Mutations in a nanobody directed at Bacillus licheniformis BLi01253

The target was UPF0738 protein BLi01253/BL05110 from Bacillus licheniformis, with this sequence: MQNRIEITEANLRNDRLVLTSEINDGAERKPAGRMLTDSDHFAFVYILEQDESFEYVILNEGIWSDLKAALDAGLPVFLHIGNTELELNGFHDELGYLIENIKDNANYGEEMEERVKRIFL

The starting binder was this nanobody: QVQLVESGGGLVQPGGSLRLSCAASGFTLSSYLTIWVRQAPGKGPEWIAYIVEGRETYRDDSTKGRFTISRDNAKNTLYLQMTSLKPEDTALYYCARDDILDSEKDYRGPGTQVTVSS

Structure prediction before any mutation:
Amino acid sequence: MQNRIEITEANLRNDRLVLTSEINDGAERKPAGRMLTDSDHFAFVYILEQDESFEYVILNEGIWSDLKAALDAGLPVFLHIGNTELELNGFHDELGYLIENIKDNANYGEEMEERVKRIFL
Amino acid sequence: QVQLVESGGGLVQPGGSLRLSCAASGFTLSSYLTIWVRQAPGKGPEWIAYIVEGRETYRDDSTKGRFTISRDNAKNTLYLQMTSLKPEDTALYYCARDDILDSEKDYRGPGTQVTVSS
């Protein structure tokens, strides 16, 4: 099952980072508190649970500098959907876990490692 | 050829335990999000637990604490250890893989029946 939510904009505010997509359907979503890596497309992926299915928030390289800024500032990360903002729980811990796994790990590929190092390390 | 084959189901009394196995061939389990799902008669499928990036996640409902997902990479096999089984756990249990990049690479096994009854 594949349902991808592409992030088009990241806006750092005083109290949070807000990620924006073109999705505006009002469906209820539960942040899973889990992330994974898409090395082939140089993206991190945050999992949302929607009843009995999963949706994948795609965090492409274009927003990584904003993710780094939020991590450094200790700011929570929110996803803007429709008229609400959904906090992506566990984001700092999960992203940090993935960055550490990618560091010095051939399984993710040399180019992914270089790109992650350039921005996050 | 991608295959997922479940085993370990059967008839068990309430309070009993079963360990379900899901043997994978044609791909490496650790490279995918892998899931245990169940479907009770007359109901839709219900995901139970999954492993991604070497970490498990459980649905935070009534099976939490009674069911444990695990994986043996050397045997390319996914497990579901079930304890304190109840009649409402009666269902067809199957494993699946989810490919974030391409839903045509999603695959599920045929399942193994678990029946909890006196």
């Amino acid at each position: 099952m594949q349902n991808r939510i592409e992030i088009t904009e990241a806006n750092l505010r005083n109290d949070r980072l807000v990620l924006t997509s073109e999705i505006n359907d009002g469906a209820e979503r539960k942040p899973a508190g889990r992330m994974l890596t898409d090395s082939d497309h140089f993206a991190f992926v945050y999992i949302l649970e929607q009843d009995e299915s999963f949706e994948y928030v795609i965090l492409n390289e274009g927003i990584w500098s904003d993710l780094k800024a939020a991590l450094d500032a200790g700011l929570p990360v929110f996803l803007h959907i429709g008229n609400t903002e959904l906090e992506l729980n566990g984001f700092h811990d999960e992203l940090g876990y993935l960055i550490e796994n990618i560091k010095d790990n051939a399984n993710y590929g040399e180019e992914m490692e270089e790109r992650v190092k350039r921005i996050f390390l | 050829q991608v295959q997922l084959v479940e085993s370990g189901g059967g008839l068990v009394q309430p309070g009993g335990s079963l360990r379900l196995s899901c043997a994978a061939s044609g791909f490496t389990l650790s490279s995918y999000l892998t899931i245990w799902v169940r479907q009770a008669p007359g109901k839709g499928p219900e995901w139970i637990a999954y492993i991604v990036e070497g970490r498990e996640t459980y649905r935070d409902d009534s099976t939490k604490g009674r069911f444990t997902i695990s994986r043996d990479n050397a045997k390319n096999t996914l497990y579901l250890q079930m304890t304190s089984l109840k009649p409402e756990d009666t269902a067809l249990y199957y494993c699946a893989r989810d490919d974030i990049l391409d839903s045509e690479k999603d695959y599920r096994g045929p399942g193994t029946q678990v029946t909890v009854s006196s």

Let us begin with the site, numbering each chain sequentially and using no antibody scheme. The target's strands presented a largely hydrophobic surface of L36, V45, I47, F54 and Y56, bordered by charged R34, E49 and E52. Its helices added E94, Y97, L98 and Y108. The binder's CDR2 reached across strands and helices, its I35, W47 and Y50 gathered around target F54, and CDR3 lay by target Y56 and the target's N terminus.

All structures and binding changes here were computed, and none was checked by experiment. Each variant was built from and compared with the best design up to that point, the working design.

1. The first variant, V52A with D106L, was predicted to weaken binding greatly. In CDR2, V52 had rested against target L36, while D106 in CDR3 had only grazed target Q2. The variant could not be placed reliably on the target. Losing valine's hydrophobic bulk was a plausible cause, though the two mutations were not separated.

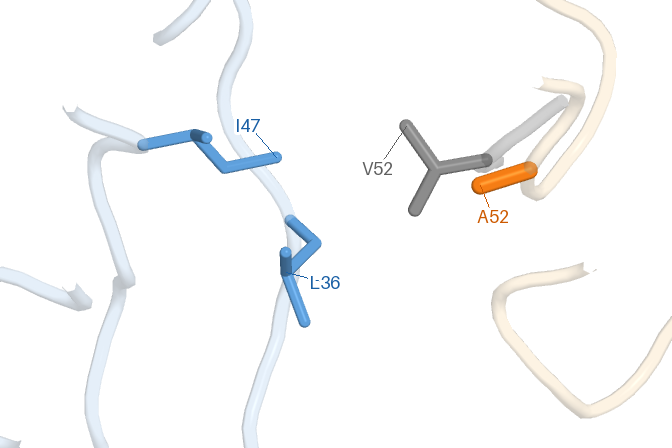
V52A is overlaid on the working design's pose near target L36 and I47, with the old side chain gray, the new one orange and target residues blue. In every panel, a dashed line is a polar contact in that particular model; the discussion ignores those that don't recur across predictions.

2. L33D, alone in CDR1, was also predicted to weaken binding sharply. The leucine had made only light contact with target I47 and Y56, yet with aspartate no dependable complex emerged. A negative charge probably sat poorly beside so hydrophobic a surface.

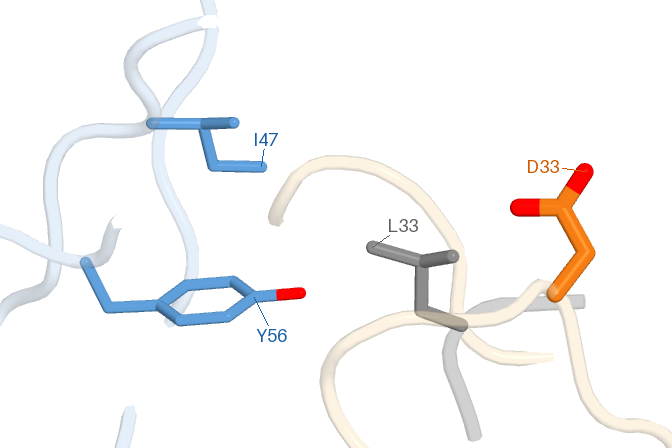
Binder mutation L33D is shown with target I47 and Y56.

3. For Y50A with S103N, the prediction was much weaker binding. Binder Y50 in CDR2 had leaned on target F54, and S103 in CDR3 on target M1 and Q2. The new arrangement was too uncertain to read. Removing an aromatic ring may have left a gap, although S103N could have contributed.

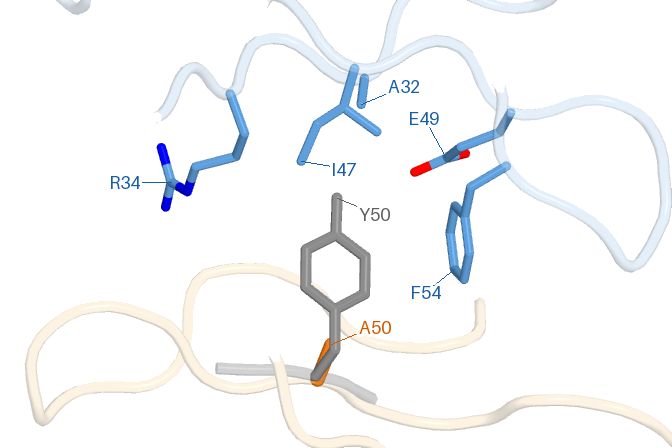
Y50A is overlaid on the working design's pose among target R34, I47, E49 and F54.

4. Two CDR3 mutations, D98I and I100R, were predicted to weaken binding severely. Binder D98 had hydrogen-bonded to target Y56, and I100 had covered target L36 and Y56. With no trustworthy pose, we can only infer that a long, charged arginine might have suited that patch badly.

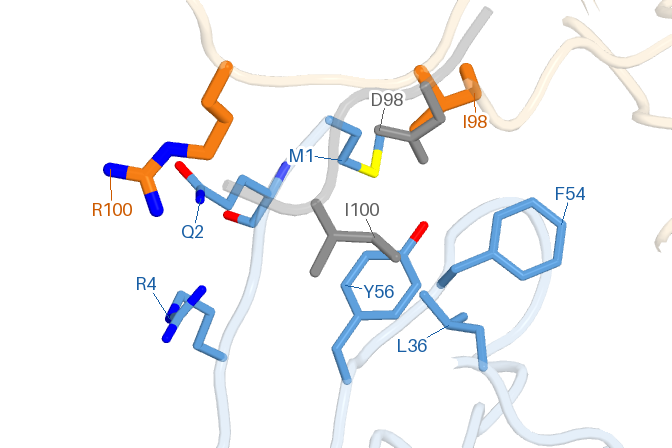
D98I and I100R are overlaid on the working design's pose near target L36, F54 and Y56.

5. Pairing E53W with D98I gave another large predicted weakening, with no settled pose. Binder E53 in CDR2 had lain against target L36 and L98 while hydrogen-bonding to target Y108 and the backbone of T37. Tryptophan cannot accept hydrogen bonds as a carboxylate does, which offered one possible explanation. The start remained the working design.

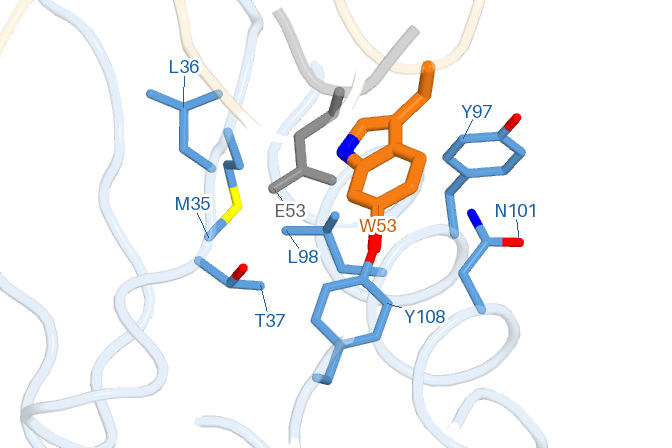
E53W is shown among target L36, T37, Y97, L98 and Y108.

6. T57N, a single mutation in CDR2, was predicted to strengthen binding. Threonine had hydrogen-bonded to target R34. Asparagine lay against that arginine and bonded to target E49 and the backbone of A32, suggesting that its longer amide fitted this polar edge better. Binder Y50 also gained a bond to target E49 and binder L33 settled against target F54 and Y56, while binder W47 lost contact with target E52. This became the working design.

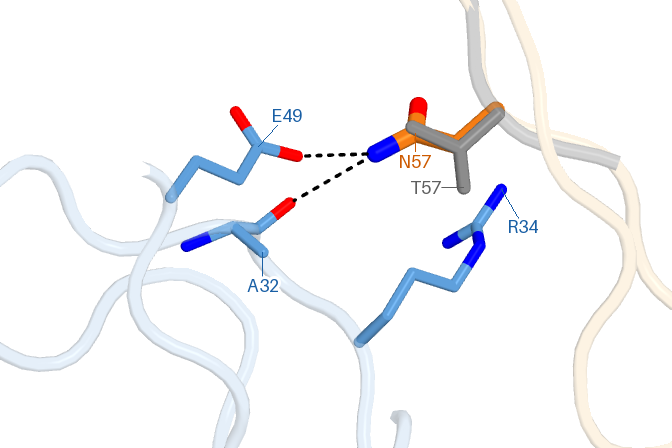
T57N is shown with target A32, R34 and E49.

7. Y50W with L101V was predicted to weaken binding substantially. Tryptophan touched target A32, R34, I47 and F54 but lacked tyrosine's bond to E49. In CDR3, valine kept leucine's contact with target H41 and lost the one with D38. Binder L33 and V52 lost packing too, so the larger ring may have displaced its neighbours.

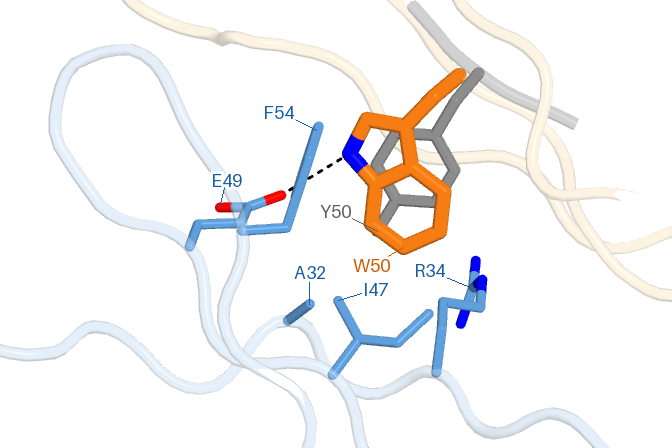
Y50W is shown among target A32, R34, I47, E49 and F54.

8. D98L and S103P, both in CDR3, together strengthened predicted binding. Position 98 gave up its hydrogen bond and packing with target Y56 and met target F54 instead, and binder L33 also left Y56. Proline brushed target M1 and N3, where serine had by then held no steady contact. Leucine may have suited the aromatic surface, or proline may have stiffened the loop. Both entered the working design.

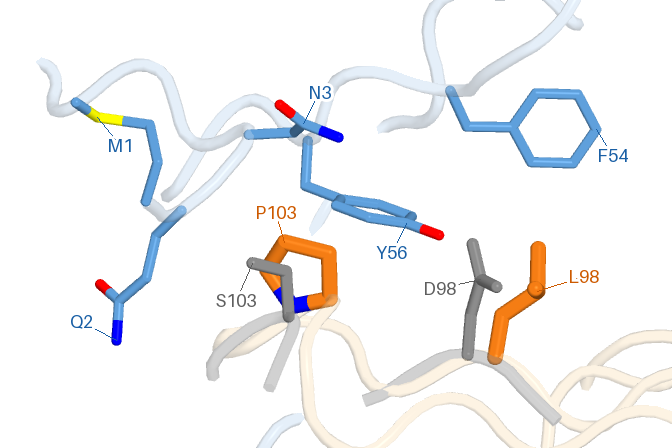
D98L and S103P are shown with target M1, N3, F54 and Y56.

9. With I35E and V52I, binding was predicted to weaken. Binder I35 in CDR1 had pressed against target F54, which glutamate scarcely reached. Binder V52 had contacted target R34, L36 and I47, whereas isoleucine kept only L36. Either a charge beside the aromatic ring or a poorer fit at 52 could have been responsible.

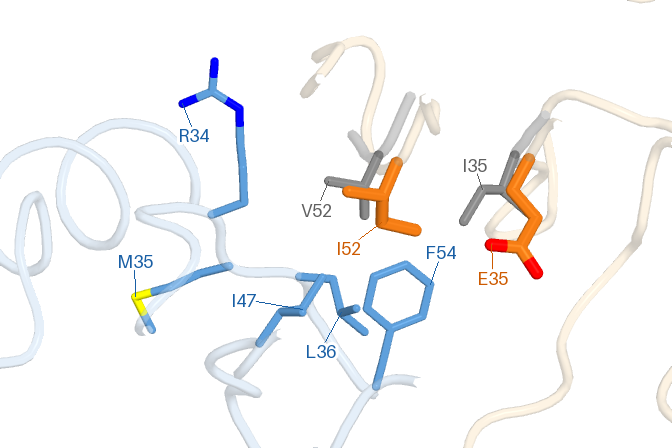
I35E and V52I are shown with target R34, L36, I47 and F54.

10. I100P with E104A left predicted binding about the same. Proline retained isoleucine's contacts with target L36 and Y56 but not V45, while binder L101 picked up target D38 and I58, perhaps in compensation. At binder 104, only a faint touch on target M1 disappeared. Neither mutation was kept.

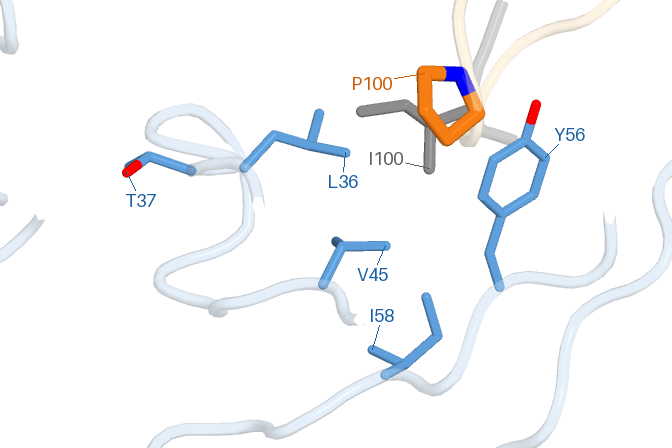
I100P is shown with target L36, V45, Y56 and I58.

11. L98Y with D99E likewise made no appreciable difference to predicted binding. Tyrosine rested on target F54 as leucine had, suggesting that either could supply the needed surface. Binder D99 had hardly met target Y56, and glutamate found no lasting partner. The working design stayed as it was.

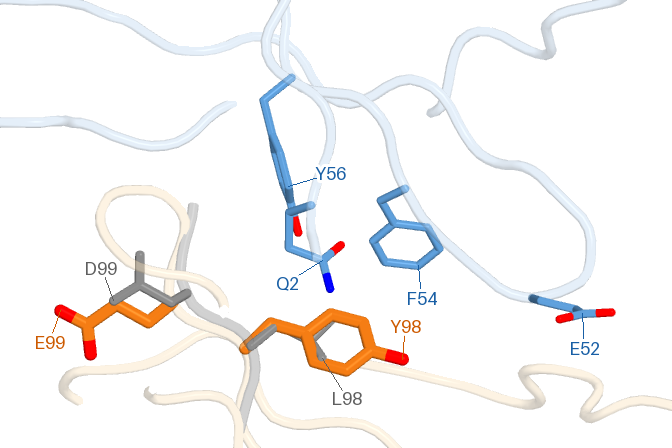
L98Y and D99E are shown with target Q2, E52, F54 and Y56.

12. Y50F combined with V52A was predicted to weaken binding greatly, and no reliable pose was found. Phenylalanine lacked the hydroxyl that had bonded to target E49, and alanine shortened a side chain that had touched target R34, L36 and I47. V52A had now appeared in two large losses, making it the likelier cause, though it was not tested alone.

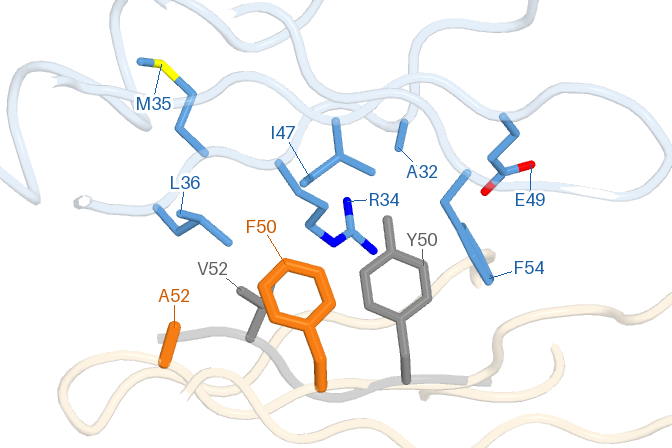
Y50F and V52A are overlaid on the working design's pose near target R34, L36, I47, E49 and F54.

13. I100L with D102N weakened binding in the prediction. Leucine met the same target residues as isoleucine, namely L36, V45 and Y56. Binder position 102 had no steady partner before or after, and binder L101 even gained target R4. The contacts did not explain this result.

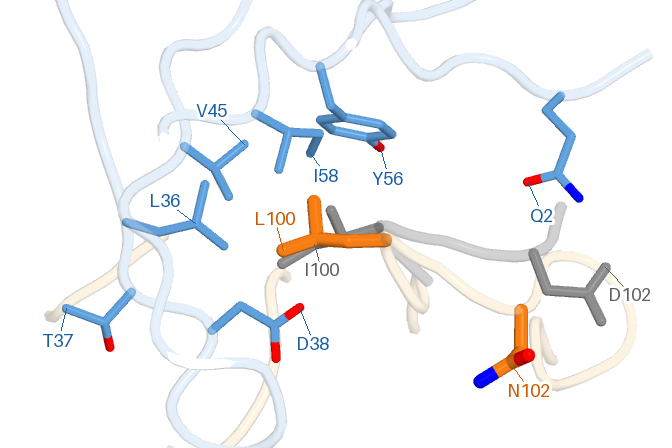
I100L and D102N are shown with target L36, D38, V45 and Y56.

14. L33V with D99M was also expected to weaken binding. Binder L33 had reached target F54, whereas the shorter valine merely skimmed target L36. Methionine at 99 lost aspartate's slight contact with target Y56. Reduced cover of F54 may have outweighed new contacts elsewhere, such as binder L101 against target D38.

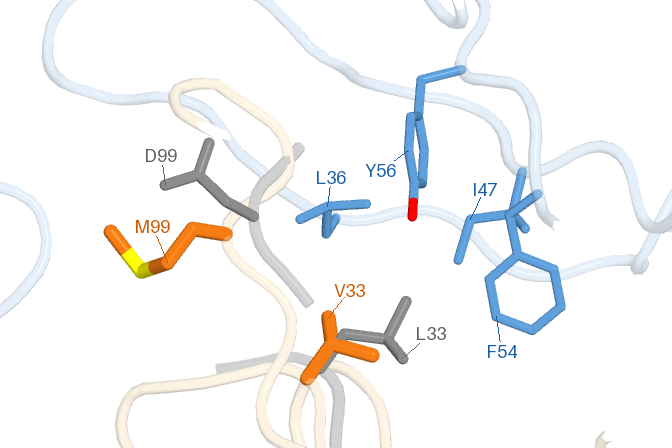
L33V and D99M are shown with target L36, I47, F54 and Y56.

15. For E53T with D102L, predicted binding was far weaker. Threonine stayed beside target Y97 and L98 and kept the backbone bond to Y97, but lost glutamate's bonds to target T37 and Y108 and its packing on L36. Binder 102 still made no steady contact. That pointed to the shortened side chain at 53, without clearing D102L.

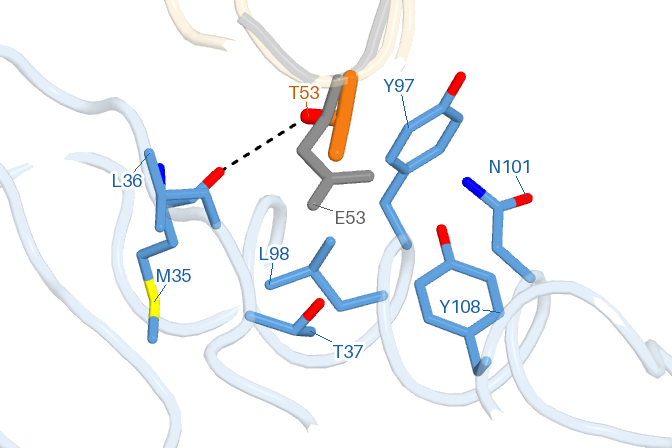
E53T is shown among target L36, T37, Y97, L98 and Y108.

16. Y50F with L101T was predicted to strengthen binding, and both mutations were kept. Phenylalanine gave up the bond to target E49 but added packing on target R34 and I47 to that on F54. Threonine only brushed target R4, D38 and H41, where leucine had rested on H41. Binder R59 gained a salt bridge to target E52 and binder I100 a backbone bond to target R4, while losses included binder N57's bond to target A32 and binder L33's packing on target F54. The hydroxyl at 50 thus appeared dispensable, which added to the suspicion of V52A in variant 12.

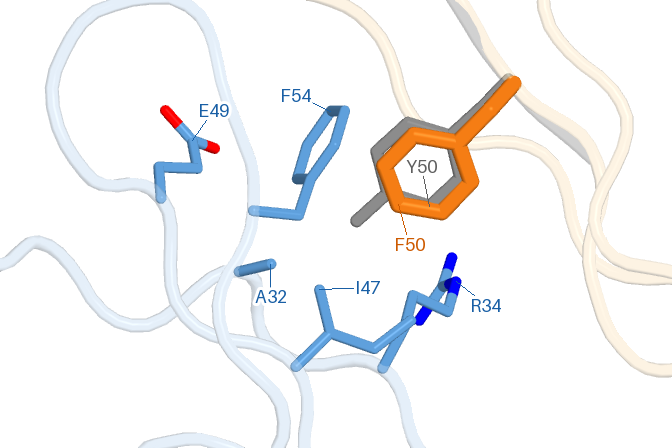
Y50F is shown among target A32, R34, I47, E49 and F54.

Variant 16 was the best overall. It carried Y50F, T57N, D98L, L101T and S103P, had a confidently modelled interface, and was predicted to bind far more strongly than the start.

Its sequence was: QVQLVESGGGLVQPGGSLRLSCAASGFTLSSYLTIWVRQAPGKGPEWIAFIVEGRENYRDDSTKGRFTISRDNAKNTLYLQMTSLKPEDTALYYCARLDITDPEKDYRGPGTQVTVSS

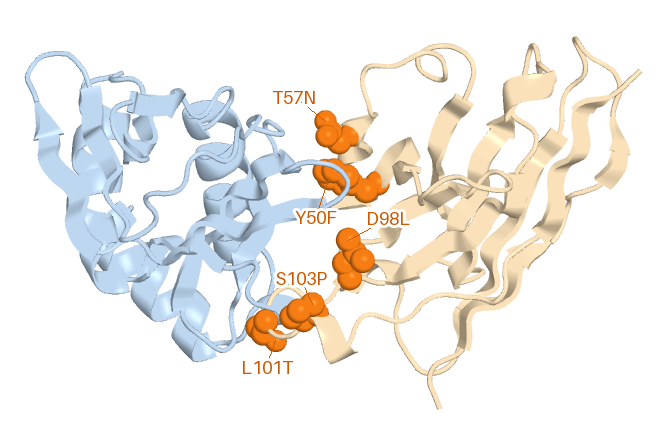
The final complex is shown with the target pale blue, the binder pale orange and side chains that differ from the start as orange spheres.

So what did this target want from a binder? The predictions favored well-fitted hydrophobic cover over its strands. Binder I35, W47, F50 and L98 surrounded target F54, while binder V52 and I100 covered target L36. Size seemed to matter, with phenylalanine or tyrosine preferred at 50 and valine at 52. There was some latitude in CDR3, where variants with tyrosine at 98 or proline at 100 held level.

Around that core, the predictions favored polar side chains with enough reach: glutamate at binder 53 for target T37 and Y108, and asparagine at 57 beside target R34, the only gain traced to a single mutation. Binder R55 and R59 formed salt bridges with target E94 and E52, though neither was varied.

The choices to avoid were new charges at binder 33, 35 or 100, alanine or tryptophan at 50, alanine or isoleucine at 52, and replacement of E53. Of these, only L33D was tested alone, so the other cautions rest on predictions for paired mutations.